The starting design was a 114-residue nanobody directed at a type IV Mrr restriction endonuclease domain-containing protein from Halobacteria, possibly a single domain of it. All structures and outcomes described here came from computation, and none was measured experimentally.

Target sequence: MATAARGRWPRHDSVFRLRPKPPHMRHPADRIAALPDAEFAAFVERLGDVWPEYGATASPVTPDGTVELSLARERPGEEPDRALVRVSRSETTVEAVDDFAVLAAERGLEFAVLATVDEVSSDAAARARAAPVELYDGVGLVALARDADVELPDADVDADSEPES

Starting nanobody: QVQLQESGGGLVQAGGSLRLSCAASGSISSFKGAGWYRQAPGKQREFVAISLPYLTSYAGSVKGRFTISRDNAKNTVYLQMNSLEPEDTAVYYCNVMGPLSSYWGQGTQVTVSA

Folding the sequences together gives this model.
Amino acid sequence: MATAARGRWPRHDSVFRLRPKPPHMRHPADRIAALPDAEFAAFVERLGDVWPEYGATASPVTPDGTVELSLARERPGEEPDRALVRVSRSETTVEAVDDFAVLAAERGLEFAVLATVDEVSSDAAARARAAPVELYDGVGLVALARDADVELPDADVDADSEPES
Amino acid sequence: QVQLQESGGGLVQAGGSLRLSCAASGSISSFKGAGWYRQAPGKQREFVAISLPYLTSYAGSVKGRFTISRDNAKNTVYLQMNSLEPEDTAVYYCNVMGPLSSYWGQGTQVTVSA
């Protein structure tokens, strides 16, 4: 009848995936990546506050986990200034940077931002530095959100580390 | 810090050719790339061509007729325009992308007569 109230930590101490993750692997970007689609799109829409002169409209989340934020700033007697922010929950490739750079030029965008909740390879980062694209990894994305006072997912919970569901 | 001087515009008959030049003062070894844009009277500025270190792209309306190129020895970017049409009439602007900001030229007029 005495209950083993001990933790449900399994006997997986030799299994690497069950060890506590290093603190840096629990970065707020991981919590953004875990958001349900509707909340992820709402988060991206809030990032529009980084550019307060622009009106911002977020797309629905695409099947590949991307939201596009369309920015427009009115100019008297002229077509609006336009910009595009694309936020992905997947790895950013060199090809994605190149395609986005061409798109930005073709649309005459004032600026183009490509961000991911993930890490960015040195190749993709180098390509973005040589192109008219700002590229942000997960650390940079969190910094953008903080600069705009955009609420981040709950910092108290490590949902990725839950042993059972 | 980068100053741009465009040249090579003028009046040309349809079917003719022109070569635009965009000479940059100072070192261009550090800039990301260069582009050409154009604006006809009463119309919006539109994209013509862009040259980045790893790729080149053109507007559909000029693809196959226009070629962007660079001469590093002269710090100059070119736009070769062949098979010109009256609809190509516009002020053409050079854009050079530096490390911290981009730079625009004053523009050069291209007029294509029927």

Residues are numbered sequentially along each chain, without an antibody numbering scheme. The nanobody's CDR2 lay against a helical face of the target: Ile50 met Ala105, Leu55 met Asp98 and Val102, Ser57 met Val102, and Tyr54 met Arg127 and Ala130. Nanobody Leu52 and Met97 flanked target Pro132, while Lys32 in CDR1 lay along target residues 129 to 131 and hydrogen-bonded to the Ala131 backbone. From the framework, Phe47 reached target Ala105 and Glu106, and Gln44 reached Glu79.

Each round made nanobody swaps in the parent sequence, the best design up to that point, and was compared with it.

## Round 1: position 50

The CDR2 swap p.Ile50Glu ranked far worse. Ile50 had rested against target Ala105, whereas the variant could not be placed reliably. A carboxylate was probably ill suited to this small nonpolar patch.

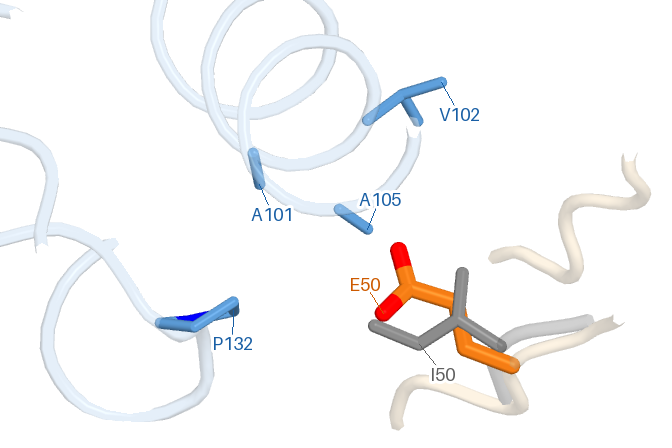
The p.Ile50Glu variant laid onto the earlier pose near target Val102 and Ala105, with the old side chain gray, the new one orange and target residues blue. Only one of the repeated predictions is pictured each time, with dashes for its possible hydrogen bonds; only those that persist from model to model count as bonds in the text.

## Round 2: position 50

For p.Ile50Pro, the predicted effect was strongly negative. No dependable pose remained. Proline is nonpolar, but it lacks a backbone NH and may have distorted the segment that presented Ile50 to target Ala105.

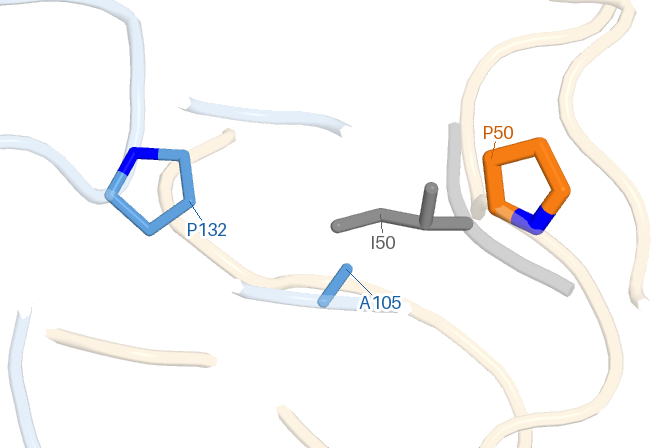
The p.Ile50Pro variant laid onto the earlier pose near target Ala105 and Pro132.

## Round 3: position 55

The CDR2 swap p.Leu55Arg was predicted to strengthen binding and entered the parent sequence. Leucine had touched target Asp98 and Val102; arginine kept the Val102 contact and formed a salt bridge with Asp99. The pose shifted, bringing nanobody Leu52 against target Ala101 and Val102 and letting Ser57 hydrogen-bond to Glu106. A long chain with a positive tip appeared to suit this boundary between nonpolar and acidic surface.

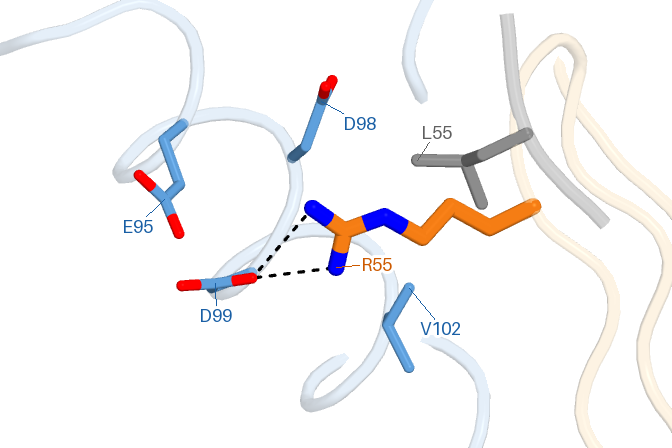
The p.Leu55Arg swap beside target Asp98, Asp99 and Val102.

## Round 4: positions 50 and 101

The pair p.Ile50Leu/p.Ser101Gly ranked worse. Leu50 touched target Val102 and Ala105, as isoleucine had, although the pose moved. In CDR3, Ser101 had grazed target Glu110, and glycine made no lasting contact. Altered shape at position 50 or added loop flexibility could have been responsible, but the two were not separated.

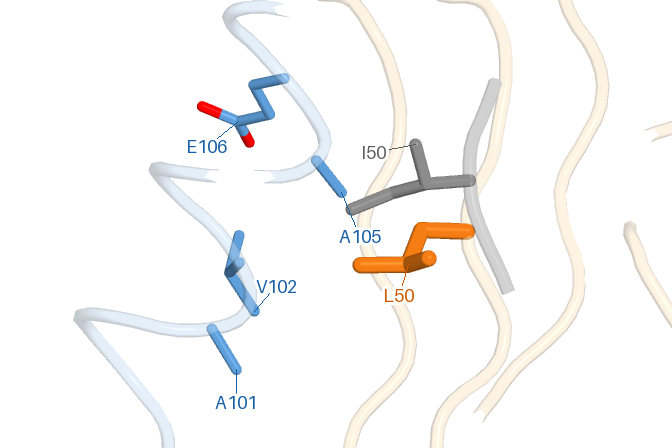
The p.Ile50Leu swap beside target Val102, Ala105 and Glu106.

## Round 5: position 97

In CDR3, p.Met97Leu was predicted to weaken binding. Both side chains lay against target Ala105 and Pro132, and the variant even added contacts from nanobody Tyr37 to Glu106 and from Trp104 to Gly108. The contacts did not explain the decline.

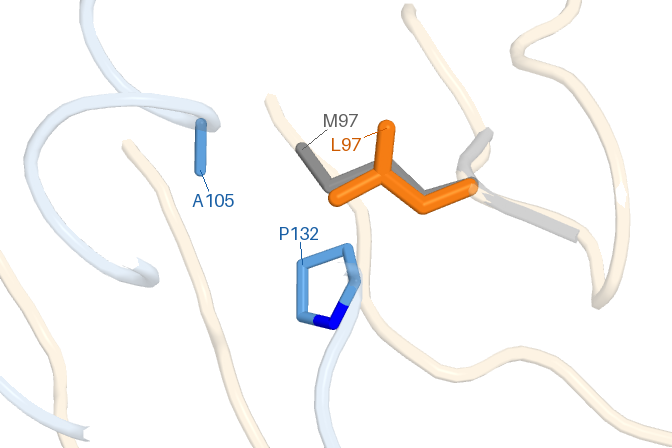
The p.Met97Leu swap near target Ala105 and Pro132, with the old binder laid onto the new pose.

## Round 6: positions 50 and 54

Combining p.Ile50Leu/p.Tyr54Thr had a large negative predicted effect. In the parent sequence, Ile50 covered target Val102 and Ala105 and Tyr54 leaned on Arg127; the variant had no trustworthy placement. Leu50 had retained a pose in round 4, which cast suspicion on the much smaller Thr54 without isolating it.

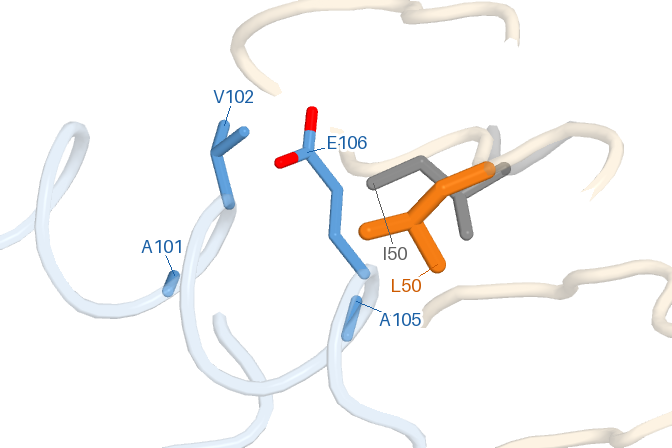
The p.Ile50Leu swap near target Val102 and Ala105, with the variant laid onto the earlier pose.

## Round 7: position 55

With p.Arg55Lys, the ranking was essentially unchanged, and arginine was retained. Despite a shift in pose, lysine reproduced the salt bridge to target Asp99 and the contact with Val102. Positive charge on a long chain seemed to matter more than the particular end group.

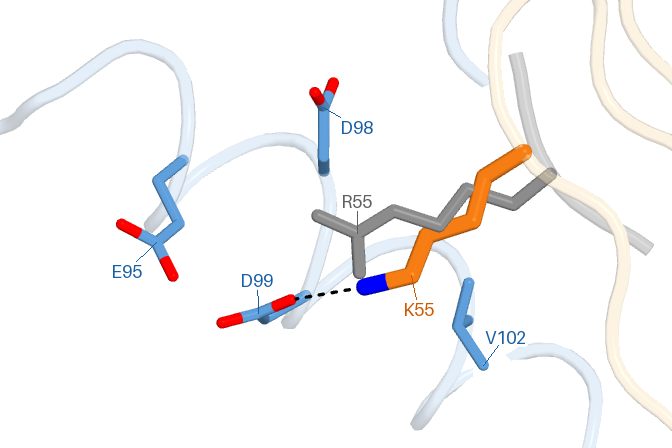
The p.Arg55Lys swap beside target Asp98, Asp99 and Val102.

## Round 8: positions 55 and 57

The CDR2 pair p.Arg55Lys/p.Ser57Phe ranked worse. Phe57 traded serine's hydrogen bond to target Glu106 for contact with Val102. In the shifted pose, Lys55 lost its hold on target Asp99 and Val102, and nanobody Leu52 also left Val102. New contacts from nanobody Lys32, Pro53 and Tyr54 did not compensate. Because lysine alone had been neutral, the bulky ring was the likelier cause.

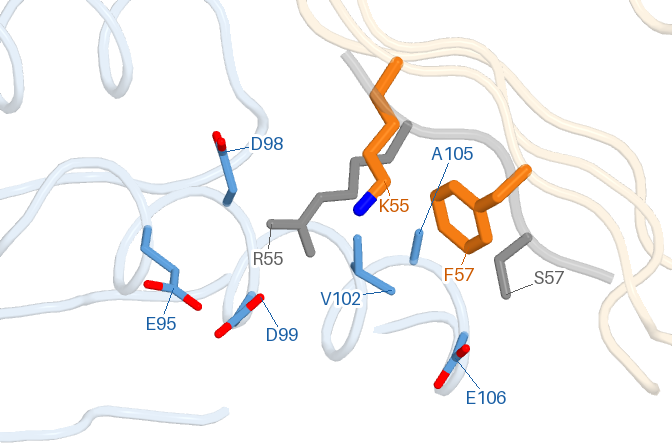
The p.Arg55Lys/p.Ser57Phe swaps beside target Asp99, Val102 and Glu106.

## Round 9: position 54

The swap p.Tyr54Leu was predicted to weaken binding sharply. Tyrosine had lain against target Arg127, and with leucine the complex could not be modelled with confidence. An aromatic ring can pair favorably with arginine, and this parent sequence may have depended on that support.

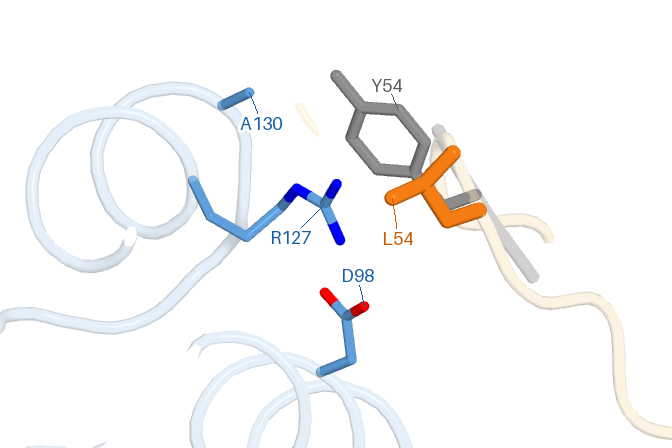
The p.Tyr54Leu variant laid onto the earlier pose near target Asp98, Arg127 and Ala130.

## Round 10: position 100

The predicted effect of p.Leu100Arg in CDR3 was positive, and the swap was carried forward. Leucine had made no persistent contact. Arginine formed a salt bridge with target Glu134 and hydrogen bonds to Tyr136 and the backbone of Trp9 and Pro10, while lying against Trp9 and Arg11. Nanobody Ser102 also gained hydrogen bonds to the backbone of target Leu109 and Glu110. This new anchor apparently outweighed both the like charge of target Arg11 and the loss of the bond from nanobody Lys32 to Ala131.

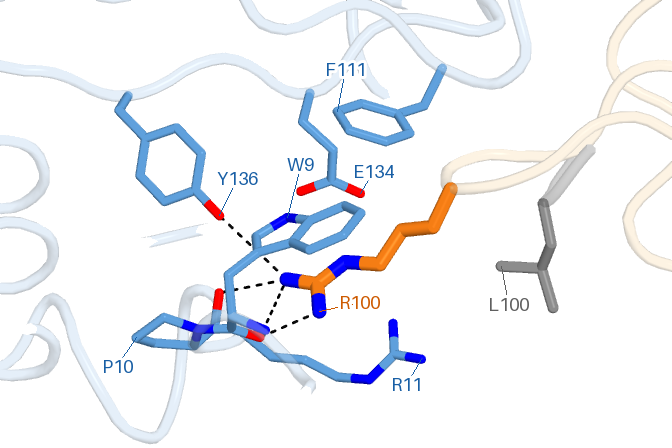
The p.Leu100Arg swap among target Trp9, Pro10, Arg11, Glu134 and Tyr136.

## Round 11: position 34

In CDR1, p.Ala34Val ranked about level with the parent sequence and was not kept. Neither side chain engaged the target consistently. Nanobody Ile50 lost contact with target Val102, and Ser102 lost its bond to Leu109, at no evident cost.

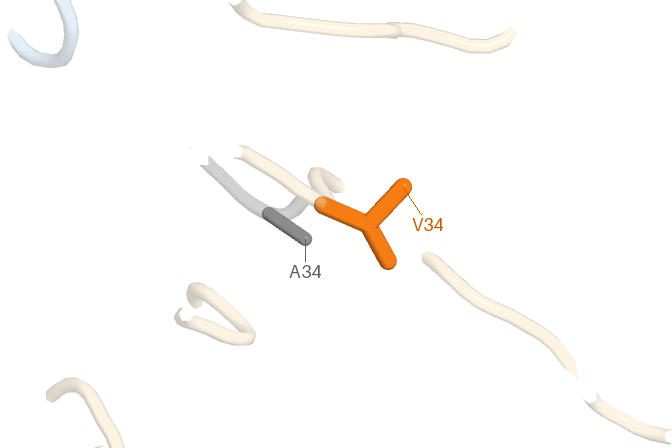
The p.Ala34Val swap, with no target residue close enough to be drawn.

## Round 12: position 54

Repeated on the parent sequence containing Arg100, p.Tyr54Leu had a neutral predicted effect, and tyrosine stayed. Leucine now rested against target Arg127 just as tyrosine did. The contrast with round 9 suggested that the CDR3 anchor had made the pose less dependent on the ring.

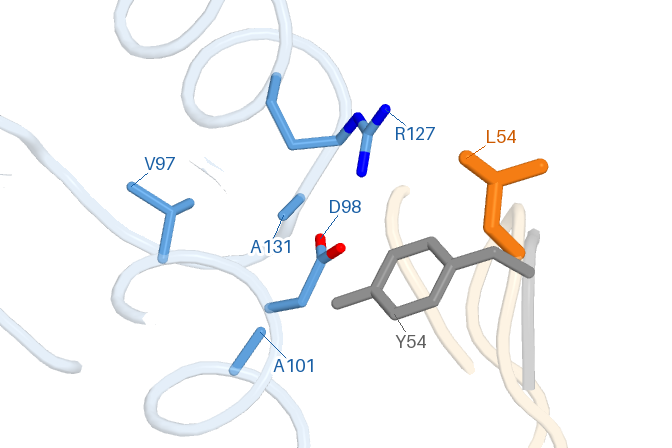
The p.Tyr54Leu swap beside target Asp98, Arg127 and Ala131.

## Round 13: positions 50 and 100

The pair p.Ile50Gln/p.Arg100Lys ranked far worse. Ile50 had contacted target Val102, Ala105 and Glu106, and Arg100 had held the site around Trp9 and Glu134, but the variant yielded no reliable pose. Glutamine put a polar group on a largely nonpolar patch, and lysine offered fewer hydrogen-bond donors than arginine. Either swap, or both, could have caused the loss.

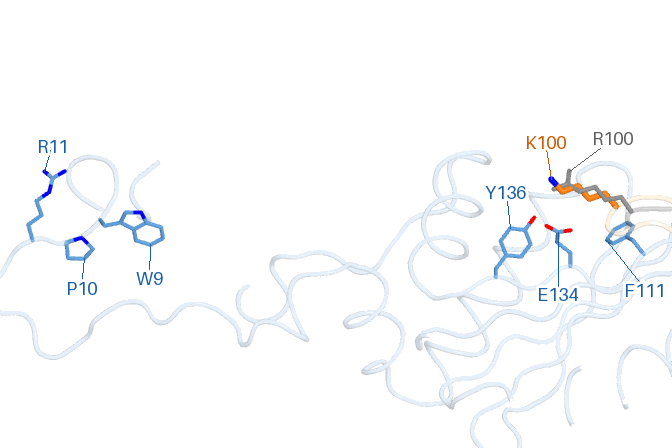
The p.Arg100Lys swap near target Trp9, Glu134 and Tyr136.

## Round 14: position 100

Predicted binding weakened with p.Arg100Val. Valine only brushed target Arg8, giving up arginine's salt bridge and hydrogen bonds. Nanobody Ser102 lost its bonds to target Leu109 and Glu110, and Ile50 left Val102, although Lys32 regained its bond to Ala131. Like the original leucine, valine probably lacked the reach and polarity for this site.

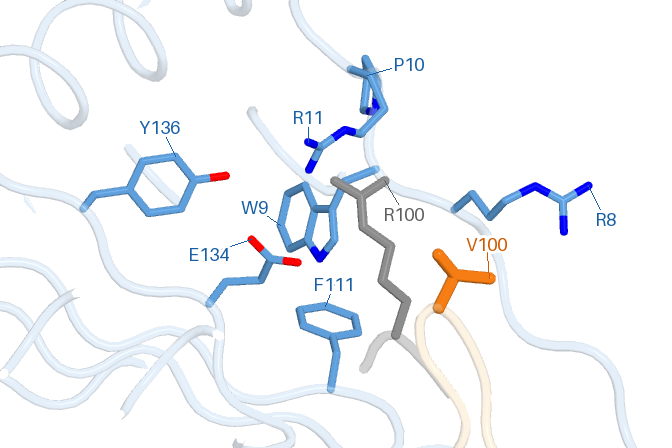
The p.Arg100Val swap near target Arg8, Trp9 and Glu134.

## Round 15: positions 98 and 102

The CDR3 pair p.Gly98Asn/p.Ser102Gln ranked better, and both swaps joined the parent sequence. Asn98, like glycine, only skimmed target Pro132. Gln102 hydrogen-bonded to the backbone of target Leu109 and Glu110, serine's partners, though the backbone-to-backbone bond with Glu110 was no longer seen. As the pose shifted, nanobody Pro99, Phe47 and Ser57 gained contact with target Pro132, Ala105 and Val102, respectively, while Tyr37, Ile50 and Met97 lost contact with Gly108, Val102 and Ala105. The loop may have seated better, but neither swap could be credited alone.

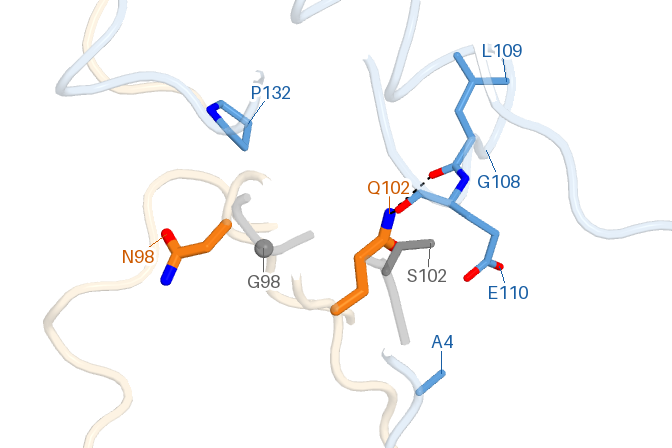
The p.Gly98Asn/p.Ser102Gln swaps near target Leu109, Glu110 and Pro132.

## Round 16: position 55

In this background, p.Arg55Lys again left predicted binding about the same and was not adopted. Arginine now bridged both target Asp98 and Asp99, whereas lysine reached only Asp99; each touched Val102. Nanobody Tyr54 gained contact with target Ala130, while Leu52 drew away from Val102 and Arg100 fitted less closely against Glu134. The bridge to Asp99 appeared sufficient.

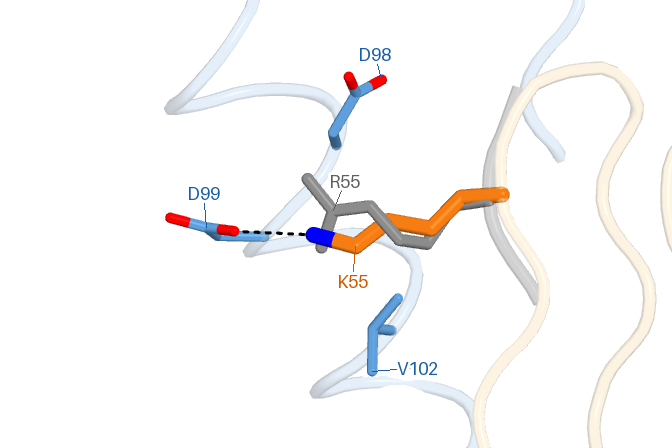
The p.Arg55Lys swap beside target Asp98, Asp99 and Val102.

## Round 17: position 103

The CDR3 swap p.Tyr103Leu made no appreciable difference to the ranking, so tyrosine remained. Both side chains had only marginal contact with target Ala2, consistent with a position at the rim of the interface.

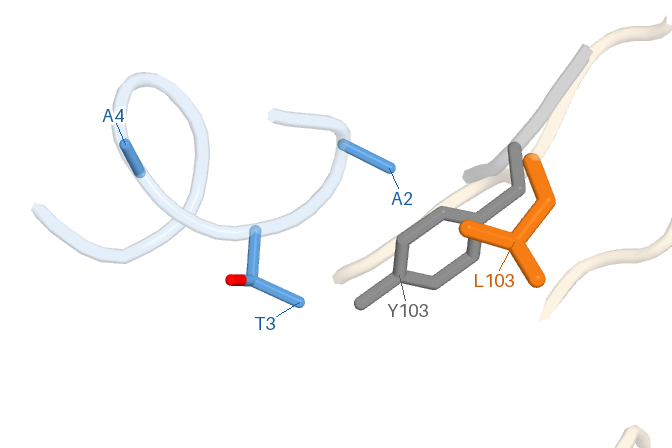
The p.Tyr103Leu swap near target Ala2, Thr3 and Ala4.

## The resulting design

The best design was that of round 15, carrying p.Leu55Arg/p.Gly98Asn/p.Leu100Arg/p.Ser102Gln. It ranked far better than the start, and its interface was predicted with confidence.

Final nanobody: QVQLQESGGGLVQAGGSLRLSCAASGSISSFKGAGWYRQAPGKQREFVAISLPYRTSYAGSVKGRFTISRDNAKNTVYLQMNSLEPEDTAVYYCNVMNPRSQYWGQGTQVTVSA

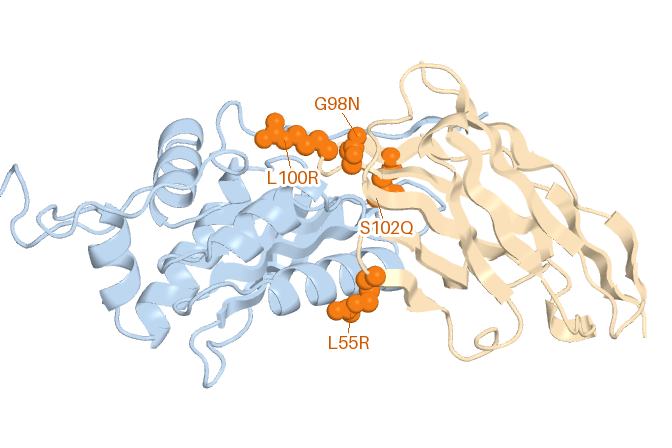
The whole final complex, with the target pale blue, the binder pale orange and side chains that differ from the start as orange spheres.

The predictions favored two positively charged nanobody anchors around a nonpolar center. At position 55, arginine or lysine suited target Asp99 and Val102. At position 100, arginine suited the site formed by target Trp9, Pro10 and Glu134, where leucine and valine ranked worse; lysine was never tested alone. Between the anchors, the models favored keeping Ile50 against target Ala105 and Met97 against Pro132, with Leu52 and Pro99 completing the nonpolar contact. They also favored the small, polar Ser57 beside target Glu106, and Asn98 together with Gln102, which bonded to the backbone of target Leu109 and Glu110.

The predictions argued against glutamate or proline at nanobody position 50, leucine at 97 and, less certainly, a bulky ring at 57. Tyrosine was the safer choice at position 54, against target Arg127, since leucine was tolerated there only once Arg100 was in place.